A binder for this site on RsfS, the ribosomal silencing factor from Bacteroidota, had to cover a broad spread of aromatic and aliphatic side chains while satisfying the charged groups around them. Burying the former is generally favorable, whereas stripping water from the latter is costly unless a polar partner takes its place. All structures and binding changes described here were computed from predicted interfaces, not measured.

Target sequence: MGKGRKESTGVTDSIVRGLLEKKGEKVALIDLRNIENRICDWFVISHAASTRLVDSLVWSVEDVVRRETGVKPCRIEGRENCIWVLLDYGDILVHIFQKPYREFYDLESLWADGRITFIDDNMEKKG

Starting minibinder sequence: NELLEEAVELLKSKGVPEDVIKAFIRTAELIYEKQEKRGNSSSERTDKWVKKIAEKMIEAVAQ

Folding the sequences together gives this model.
Amino acid sequence: MGKGRKESTGVTDSIVRGLLEKKGEKVALIDLRNIENRICDWFVISHAASTRLVDSLVWSVEDVVRRETGVKPCRIEGRENCIWVLLDYGDILVHIFQKPYREFYDLESLWADGRITFIDDNMEKKG
Amino acid sequence: NELLEEAVELLKSKGVPEDVIKAFIRTAELIYEKQEKRGNSSSERTDKWVKKIAEKMIEAVAQ
């Protein structure tokens, strides 16, 4: 039972699955493990069109991660308005934005020297 | 945090919506907290981000 590839944590995989279950858009993984003075090992970033959809993503991530790994977030910030919700899984920080605010905060550029991978249906297109 | 307070006052004076400012504050505070918890001696990256985001928000409102 082996994988011949570099792997994210099992918690990270469950987070991505939770986001995709509820149609999280433009799911990005930022690998920070090679950066000195990093605040965590992974950023996981996604967005949705409305605050209600953002709330749905938060619910899904919590549910899927808990069921698959037994892990709960240490804290959740911003849930009351769902403009930008942060789920703190220790070494993994999950950022779920209402769409317009994702470009405003531009977290991808803050950690641009991290390794970014996008996971969505765009990768399925072949031509 | 003195830098964060200055940024917030500037954003308010430029008419940035209050909910946007609150989300920014809470996340910035959590990031600074994580840096301290990890024993990081430098907040330079986070300070630069705070300044950059504030400038971007002001530019967005001005347009």

The second and third helices of the 63-residue binder, with the loop between them, formed the interface. Each variant was compared with the parent sequence, meaning the best design up to that point. Replacements always refer to the binder.

Serine 41 to alanine altered a loop residue with no steady target contact. The replacement was predicted to be neutral and was not kept. Alanine only grazed the target's Asn37, suggesting that the hydroxyl had contributed little.

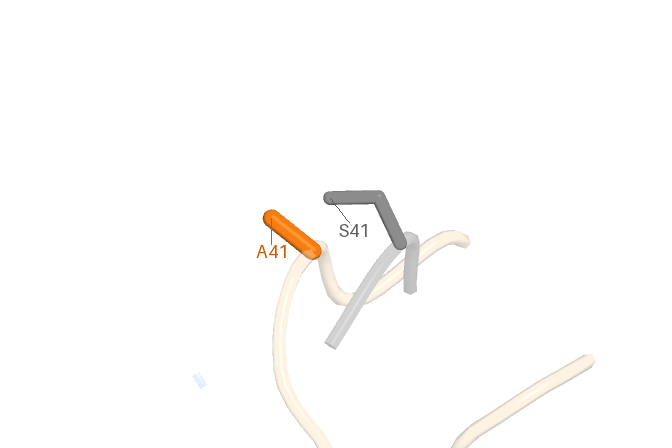
Serine 41 to alanine, with the old side chain gray and the new one orange; target residues, blue in the close-ups, are too distant to appear here. Here and below, any dashes link polar atoms that lie close in one sampled model; a bond that most other predictions lack is treated as absent in the text.

Isoleucine 31 to leucine reshaped a helix 2 side chain that rested against the target's Ile39. Predicted binding was essentially unchanged, and the parent sequence stood. Leucine kept that contact, as expected of an equally hydrophobic isomer.

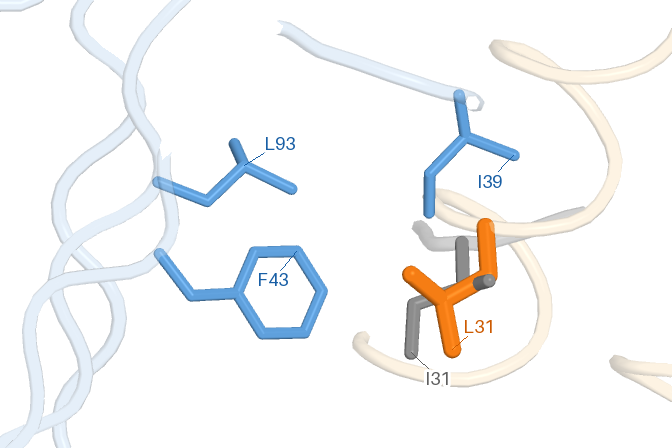
Isoleucine 31 to leucine, with target Ile39, Phe43 and Leu93.

Aspartate 19 to serine, glutamate 33 to aspartate and arginine 38 to histidine were combined in helix 2. Asp19 had brushed target Asn81 and Ile83, Glu33 had paired with target Arg75, and Arg38 had formed salt bridges with target Asp41 and Asp91. The modelled interface deteriorated, and the variant was dropped. It could not be placed reliably on the target. Shortening both charged side chains may have broken their ion pairs, although no replacement was isolated.

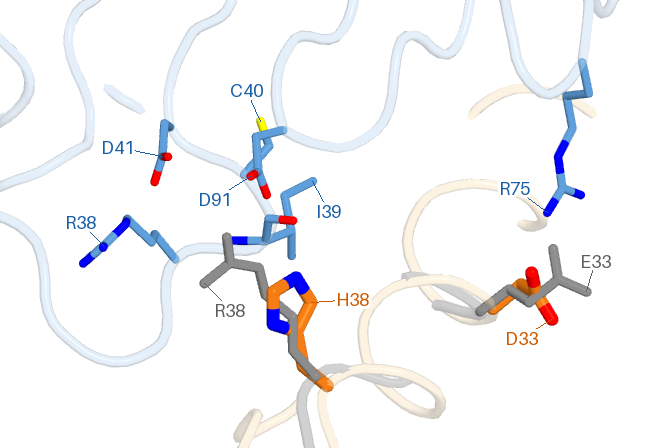
Arginine 38 to histidine and glutamate 33 to aspartate, overlaid on the parent's pose, with target Asp41, Arg75 and Asp91.

Isoleucine 31 to leucine, beside target Ile39, was next joined by threonine 46 to isoleucine and alanine 54 to valine, at helix 3 positions lacking steady target contacts. This variant came out far ahead in the prediction and became the parent sequence. Leu31 stayed against Ile39, Ile46 lightly touched target Ile39 and Leu110, and Val54 made no steady contact. These contacts hardly explained so large a gain. Since Leu31 alone had been neutral, the added hydrophobic bulk in helix 3 probably mattered, perhaps by firming up the binder's own core.

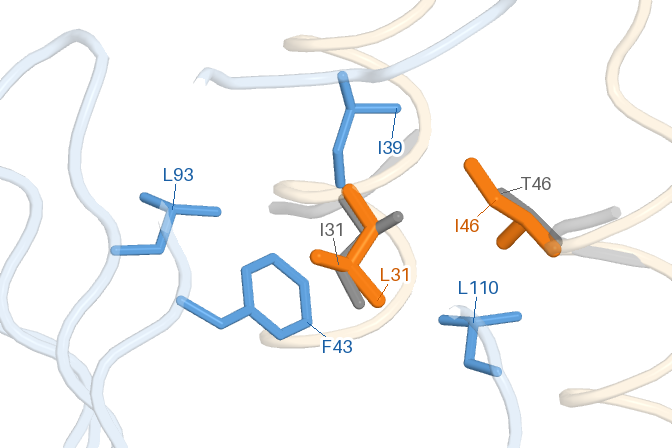
Isoleucine 31 to leucine and threonine 46 to isoleucine, with target Ile39, Phe43, Leu93 and Leu110.

Threonine 27 to glycine, lysine 34 to histidine and serine 42 to alanine followed together. On the target, Thr27 had lain against Trp84, the loop residue Ser42 had grazed Asn37, and Lys34 had paired with Asp88 while sitting near the like charge of Arg75. The set was predicted to strengthen binding and was carried forward. His34 hydrogen-bonded to Asp88 and the Gly90 backbone and contacted Ile39 and Leu93, Ala42 settled against Asn37, and Gly27 only skimmed Trp84 and Leu86. Histidine may have satisfied Asp88 with less repulsion from Arg75, but the credit could not be divided.

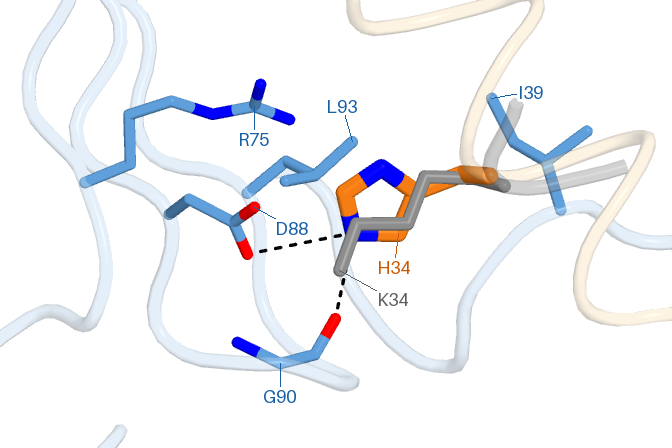
Lysine 34 to histidine, with target Ile39, Arg75, Asp88, Gly90 and Leu93.

Alanine 23 to phenylalanine, phenylalanine 24 to valine and histidine 34 to tyrosine changed helix 2 residues that contacted target Ile83, Tyr105 and the Asp88 region, respectively. The combination was predicted to be deleterious and was discarded. Phe23 reached Ile83, Trp84 and Tyr105, but Val24 nearly lost touch with Tyr105, and Tyr34 kept the hydrogen bond to Asp88 while losing that to Gly90. The new ring at 23 apparently did not offset the other changes.

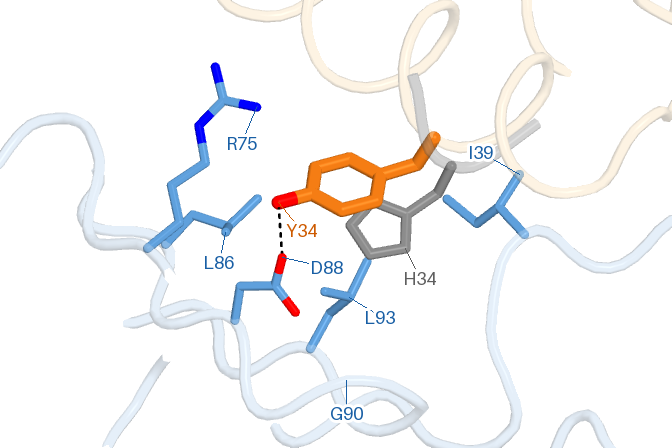
Histidine 34 to tyrosine, with target Ile39, Leu86, Asp88, Gly90 and Leu93.

Leucine 31 to lysine put a charge on the side chain facing target Ile39. It was predicted to diminish binding sharply and was rejected. Lysine still met Ile39, but binder residues 19, 20 and 23 lost their contacts with target Asn81, Tyr101 and Ile83. A position that accepted both isoleucine and leucine was probably too hydrophobic for an ammonium group.

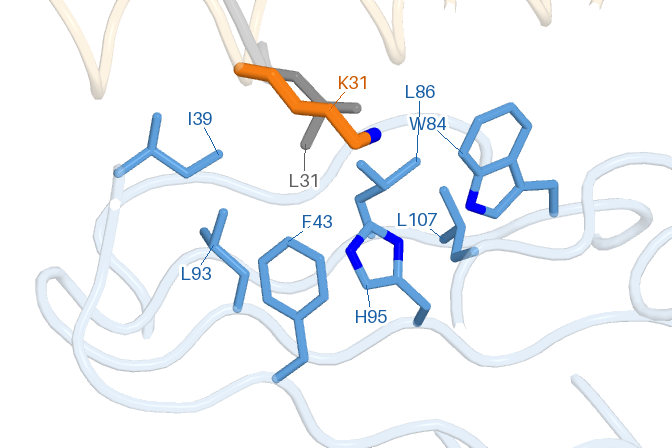
Leucine 31 to lysine, with target Ile39, Phe43, Trp84, Leu86 and Leu93.

Phenylalanine 24 to isoleucine removed the ring that lay against target Tyr105. The variant came out far behind in the prediction and was set aside. Isoleucine still touched Tyr105, yet the same three contacts at the start of helix 2 disappeared. A branched aliphatic group likely could not reproduce the broad, flat surface of the ring.

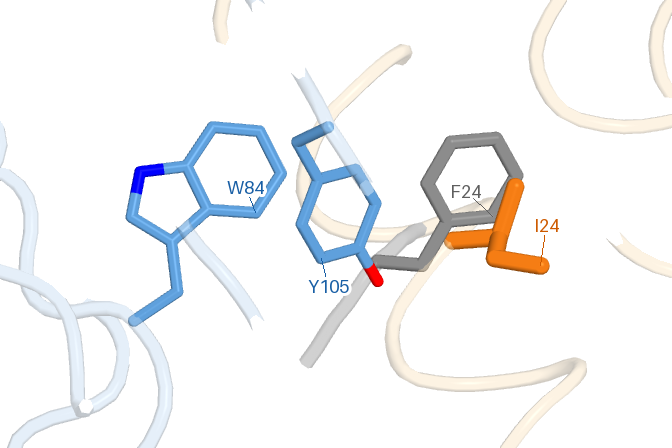
Phenylalanine 24 to isoleucine, with target Trp84 and Tyr105.

Histidine 34 to phenylalanine, arginine 38 to glutamine and isoleucine 46 to valine were made together. His34 had hydrogen-bonded to target Asp88 and Gly90, Arg38 had bridged target Asp41 and Asp91, and Ile46 had brushed target Ile39 and Leu110. The modelled interface deteriorated greatly, so the parent sequence remained. Phe34 made neither hydrogen bond, Gln38 made neither salt bridge, and Val46 stayed marginal. Leaving three target carboxylates without these partners was a plausible cause.

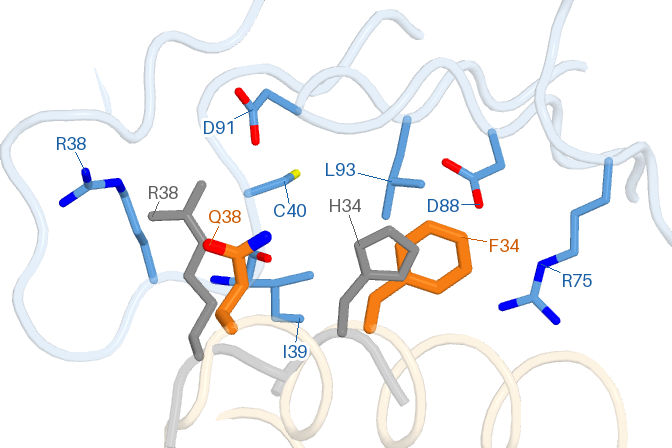
Histidine 34 to phenylalanine and arginine 38 to glutamine, with target Ile39, Asp88 and Asp91.

Phenylalanine 24 to arginine exchanged the ring beside target Tyr105 for a long cationic side chain. This was predicted to weaken binding severely and was not adopted. Arg24 contacted target Tyr101 and made a backbone hydrogen bond to Tyr105 but no longer packed against it, again pointing to a need for the ring.

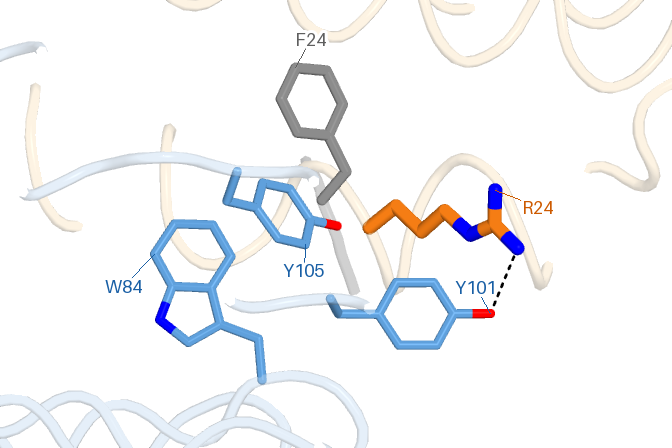
Phenylalanine 24 to arginine, with target Trp84, Tyr101 and Tyr105.

Methionine 57 to alanine truncated a helix 3 residue lying across target Phe104 and Tyr105. The prediction showed little change, and methionine was retained. Alanine only grazed Phe104, but the binder's Val20 gained contacts with both residues, which may have compensated.

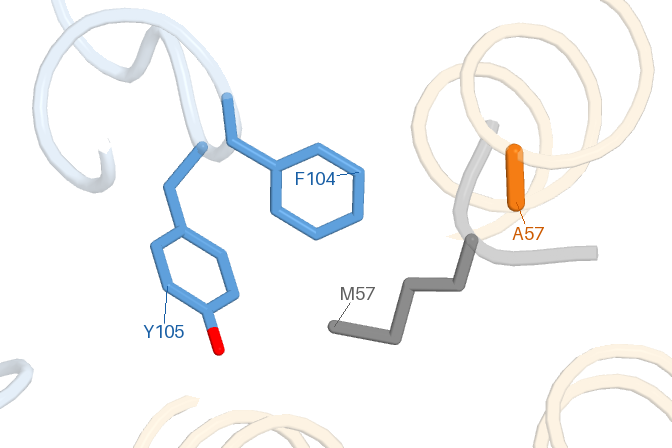
Methionine 57 to alanine, with target Phe104 and Tyr105.

Alanine 23 to lysine, phenylalanine 24 to leucine and arginine 38 to aspartate altered the partners of target Ile83, Tyr105 and the Asp41/Asp91 pair, respectively. The variant was predicted to be strongly deleterious and was abandoned. No dependable bound arrangement emerged. A carboxylate facing two aspartates would be expected to repel them, though losing the ring at 24 or adding a charge at 23 could also have been responsible.

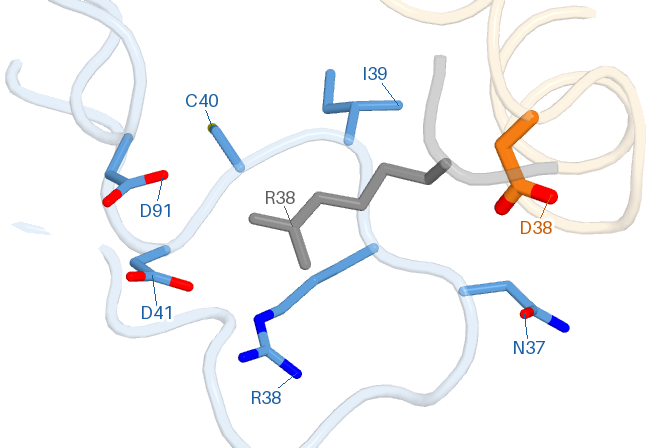
Arginine 38 to aspartate, with target Arg38, Asp41 and Asp91.

Arginine 26 to glycine removed a helix 2 side chain that formed a salt bridge with target Glu77. It was predicted to boost binding, and the variant became the parent sequence. Gly26 scarcely reached Glu77, while the binder's Leu31 gained contact with target Trp84 and its Ile46 with target Trp111. Shedding the bulky side chain may have let the helices seat better, outweighing the ion pair.

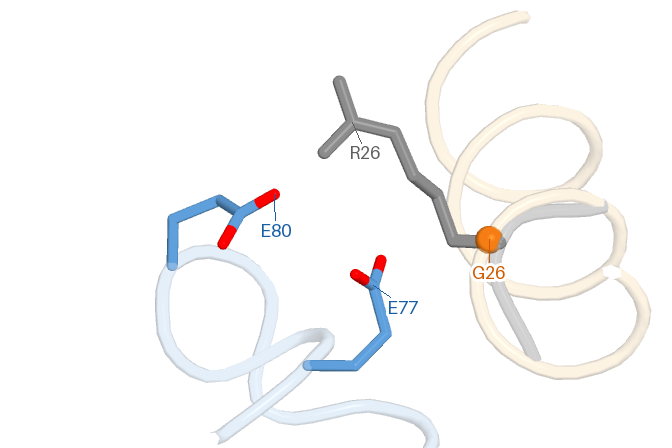
Arginine 26 to glycine, with target Glu77 and Glu80.

Leucine 30 to valine shortened a helix 2 residue in contact with target Arg75, Leu86 and Leu93. The effect was predicted to be neutral, and leucine stayed. Valine kept Arg75 and Leu86 and traded Leu93 for Glu77, suggesting some latitude in size.

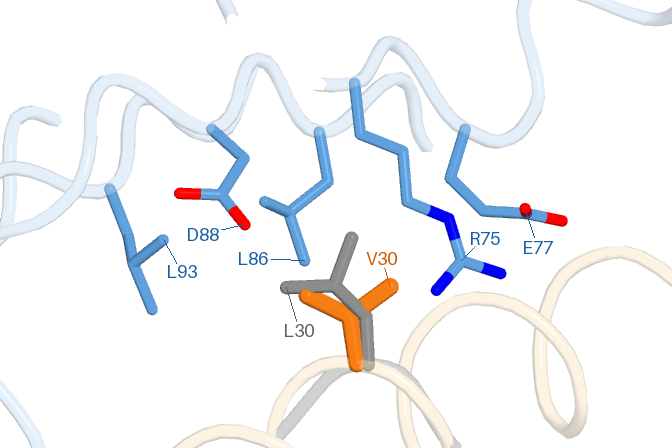
Leucine 30 to valine, with target Arg75, Glu77, Leu86 and Leu93.

Serine 41 to alanine was repeated in the current parent, where the serine still had no steady target contact. The variant came out level in the prediction and was not kept. Alanine likewise engaged nothing, consistent with a position outside the interface.

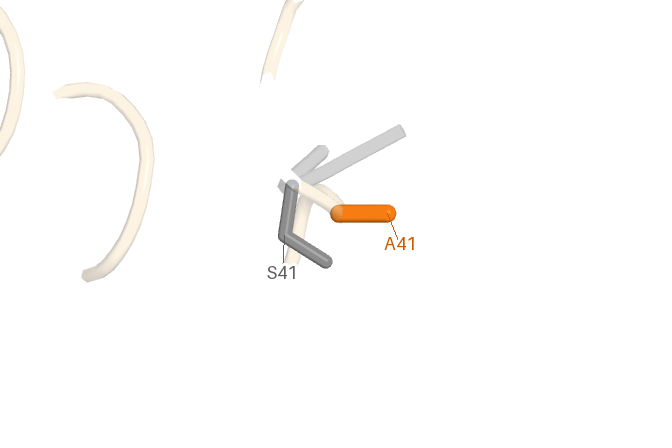
Serine 41 to alanine, with no target residue near enough to be drawn.

Serine 43 to glutamine lengthened another loop residue without a steady target partner. Modelled binding held about even, leaving the parent sequence in place. Glutamine found no partner either and presumably remained in solvent.

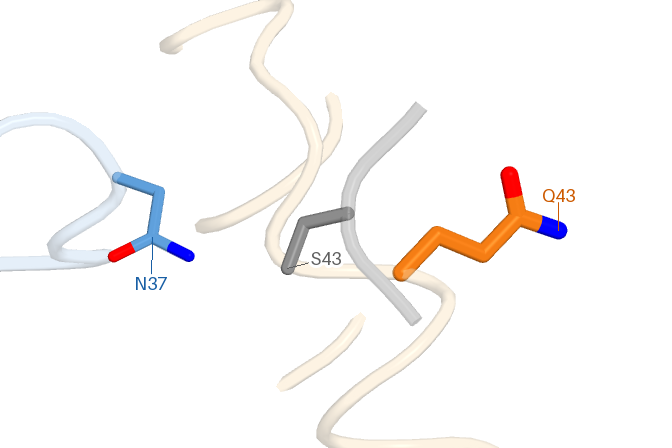
Serine 43 to glutamine, with target Asn37.

Phenylalanine 24 to isoleucine, against target Tyr105, was revisited in the Gly26 background. It was again predicted to weaken binding greatly and was rejected. Ile24 touched Tyr105, but the binder's Leu31 lost target Trp84, suggesting that the ring helped position the whole helix.

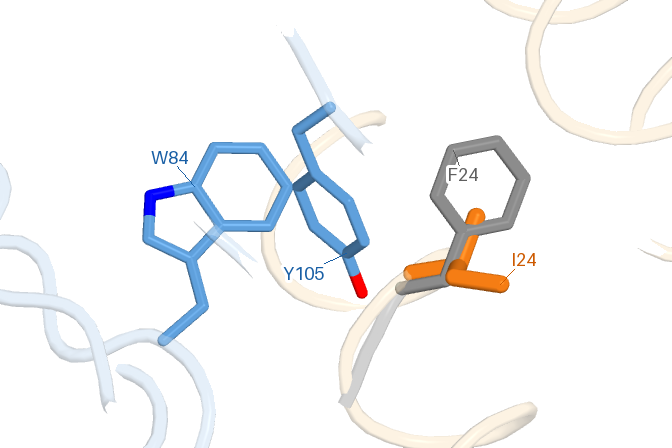
Phenylalanine 24 to isoleucine in the Gly26 background, with target Trp84 and Tyr105.

Lysine 37 to glutamine neutralized a helix 2 residue that only brushed target Asp88. The replacement was predicted to be neutral and was not carried forward. Gln37 made no steady contact, and the charge was probably dispensable because His34 already engaged Asp88.

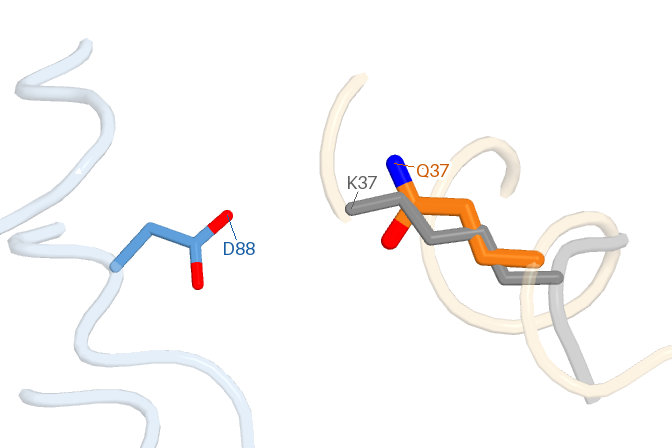
Lysine 37 to glutamine, with target Asp88.

Methionine 57 to alanine was also retested with Gly26 present, again removing the side chain that spanned target Phe104 and Tyr105. This time the variant came out far behind in the prediction, and methionine stayed. Ala57 contacted Phe104 but not Tyr105, and the binder's Val20 gained no contacts. The missing compensation might account for the different outcome, although the contacts did not settle it.

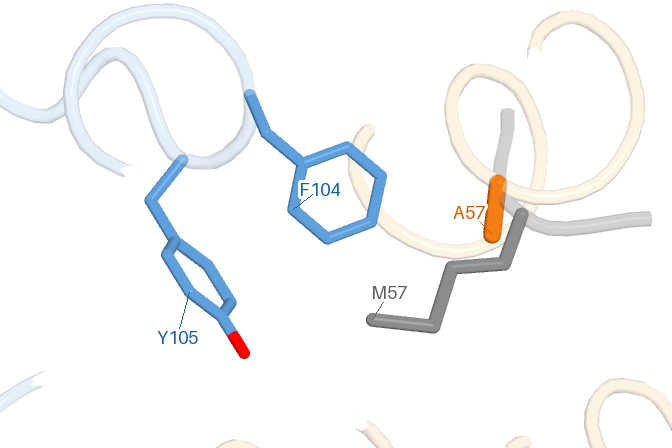
Methionine 57 to alanine in the Gly26 background, with target Phe104 and Tyr105.

The best design overall was the Gly26 variant, which also carried Gly27, Leu31, His34, Ala42, Ile46 and Val54. Its interface was modelled with confidence, and it came out far ahead of the starting design in the prediction.

Final sequence: NELLEEAVELLKSKGVPEDVIKAFIGGAELLYEHQEKRGNSASERIDKWVKKIVEKMIEAVAQ

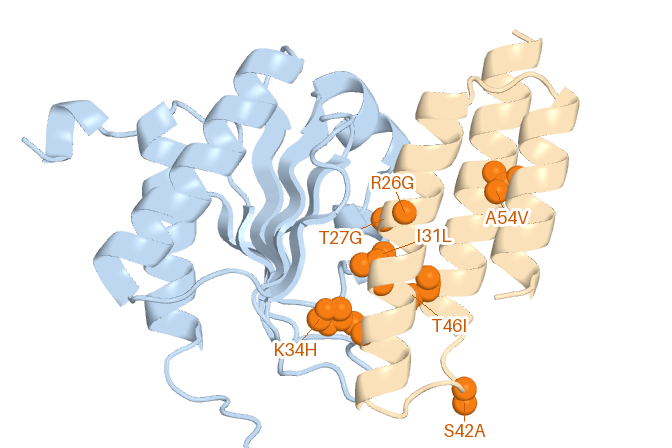
The final complex, with the target pale blue, the binder pale orange and the side chains that differ from the start as orange spheres.

The predictions favored a hydrophobic center built on phenylalanine at binder position 24, against target Tyr105, and leucine or isoleucine at 31, against target Ile39. Methionine was the safer choice at 57, over target Phe104 and Tyr105, and either leucine or valine served at 30. The binder's Trp49, which contacted target Trp84, Tyr105, Leu107 and Leu110, and its Arg45, which paired with target Asp113, also carried the interface but were never varied.

At the charged rim, the predictions favored histidine at 34 for target Asp88, arginine at 38 for target Asp41 and Asp91, and glutamate at 33 for target Arg75. These preferences, like those for Gly27, Ala42, Ile46 and Val54, rested on combined replacements only. Glycine was preferred to arginine at 26, while positions 37, 41 and 43 tolerated the changes tried. The changes to avoid, according to the predictions, were removing the ring at 24, placing a positive charge at 31 and, less certainly, depriving the target's aspartates of their partners at 34 and 38.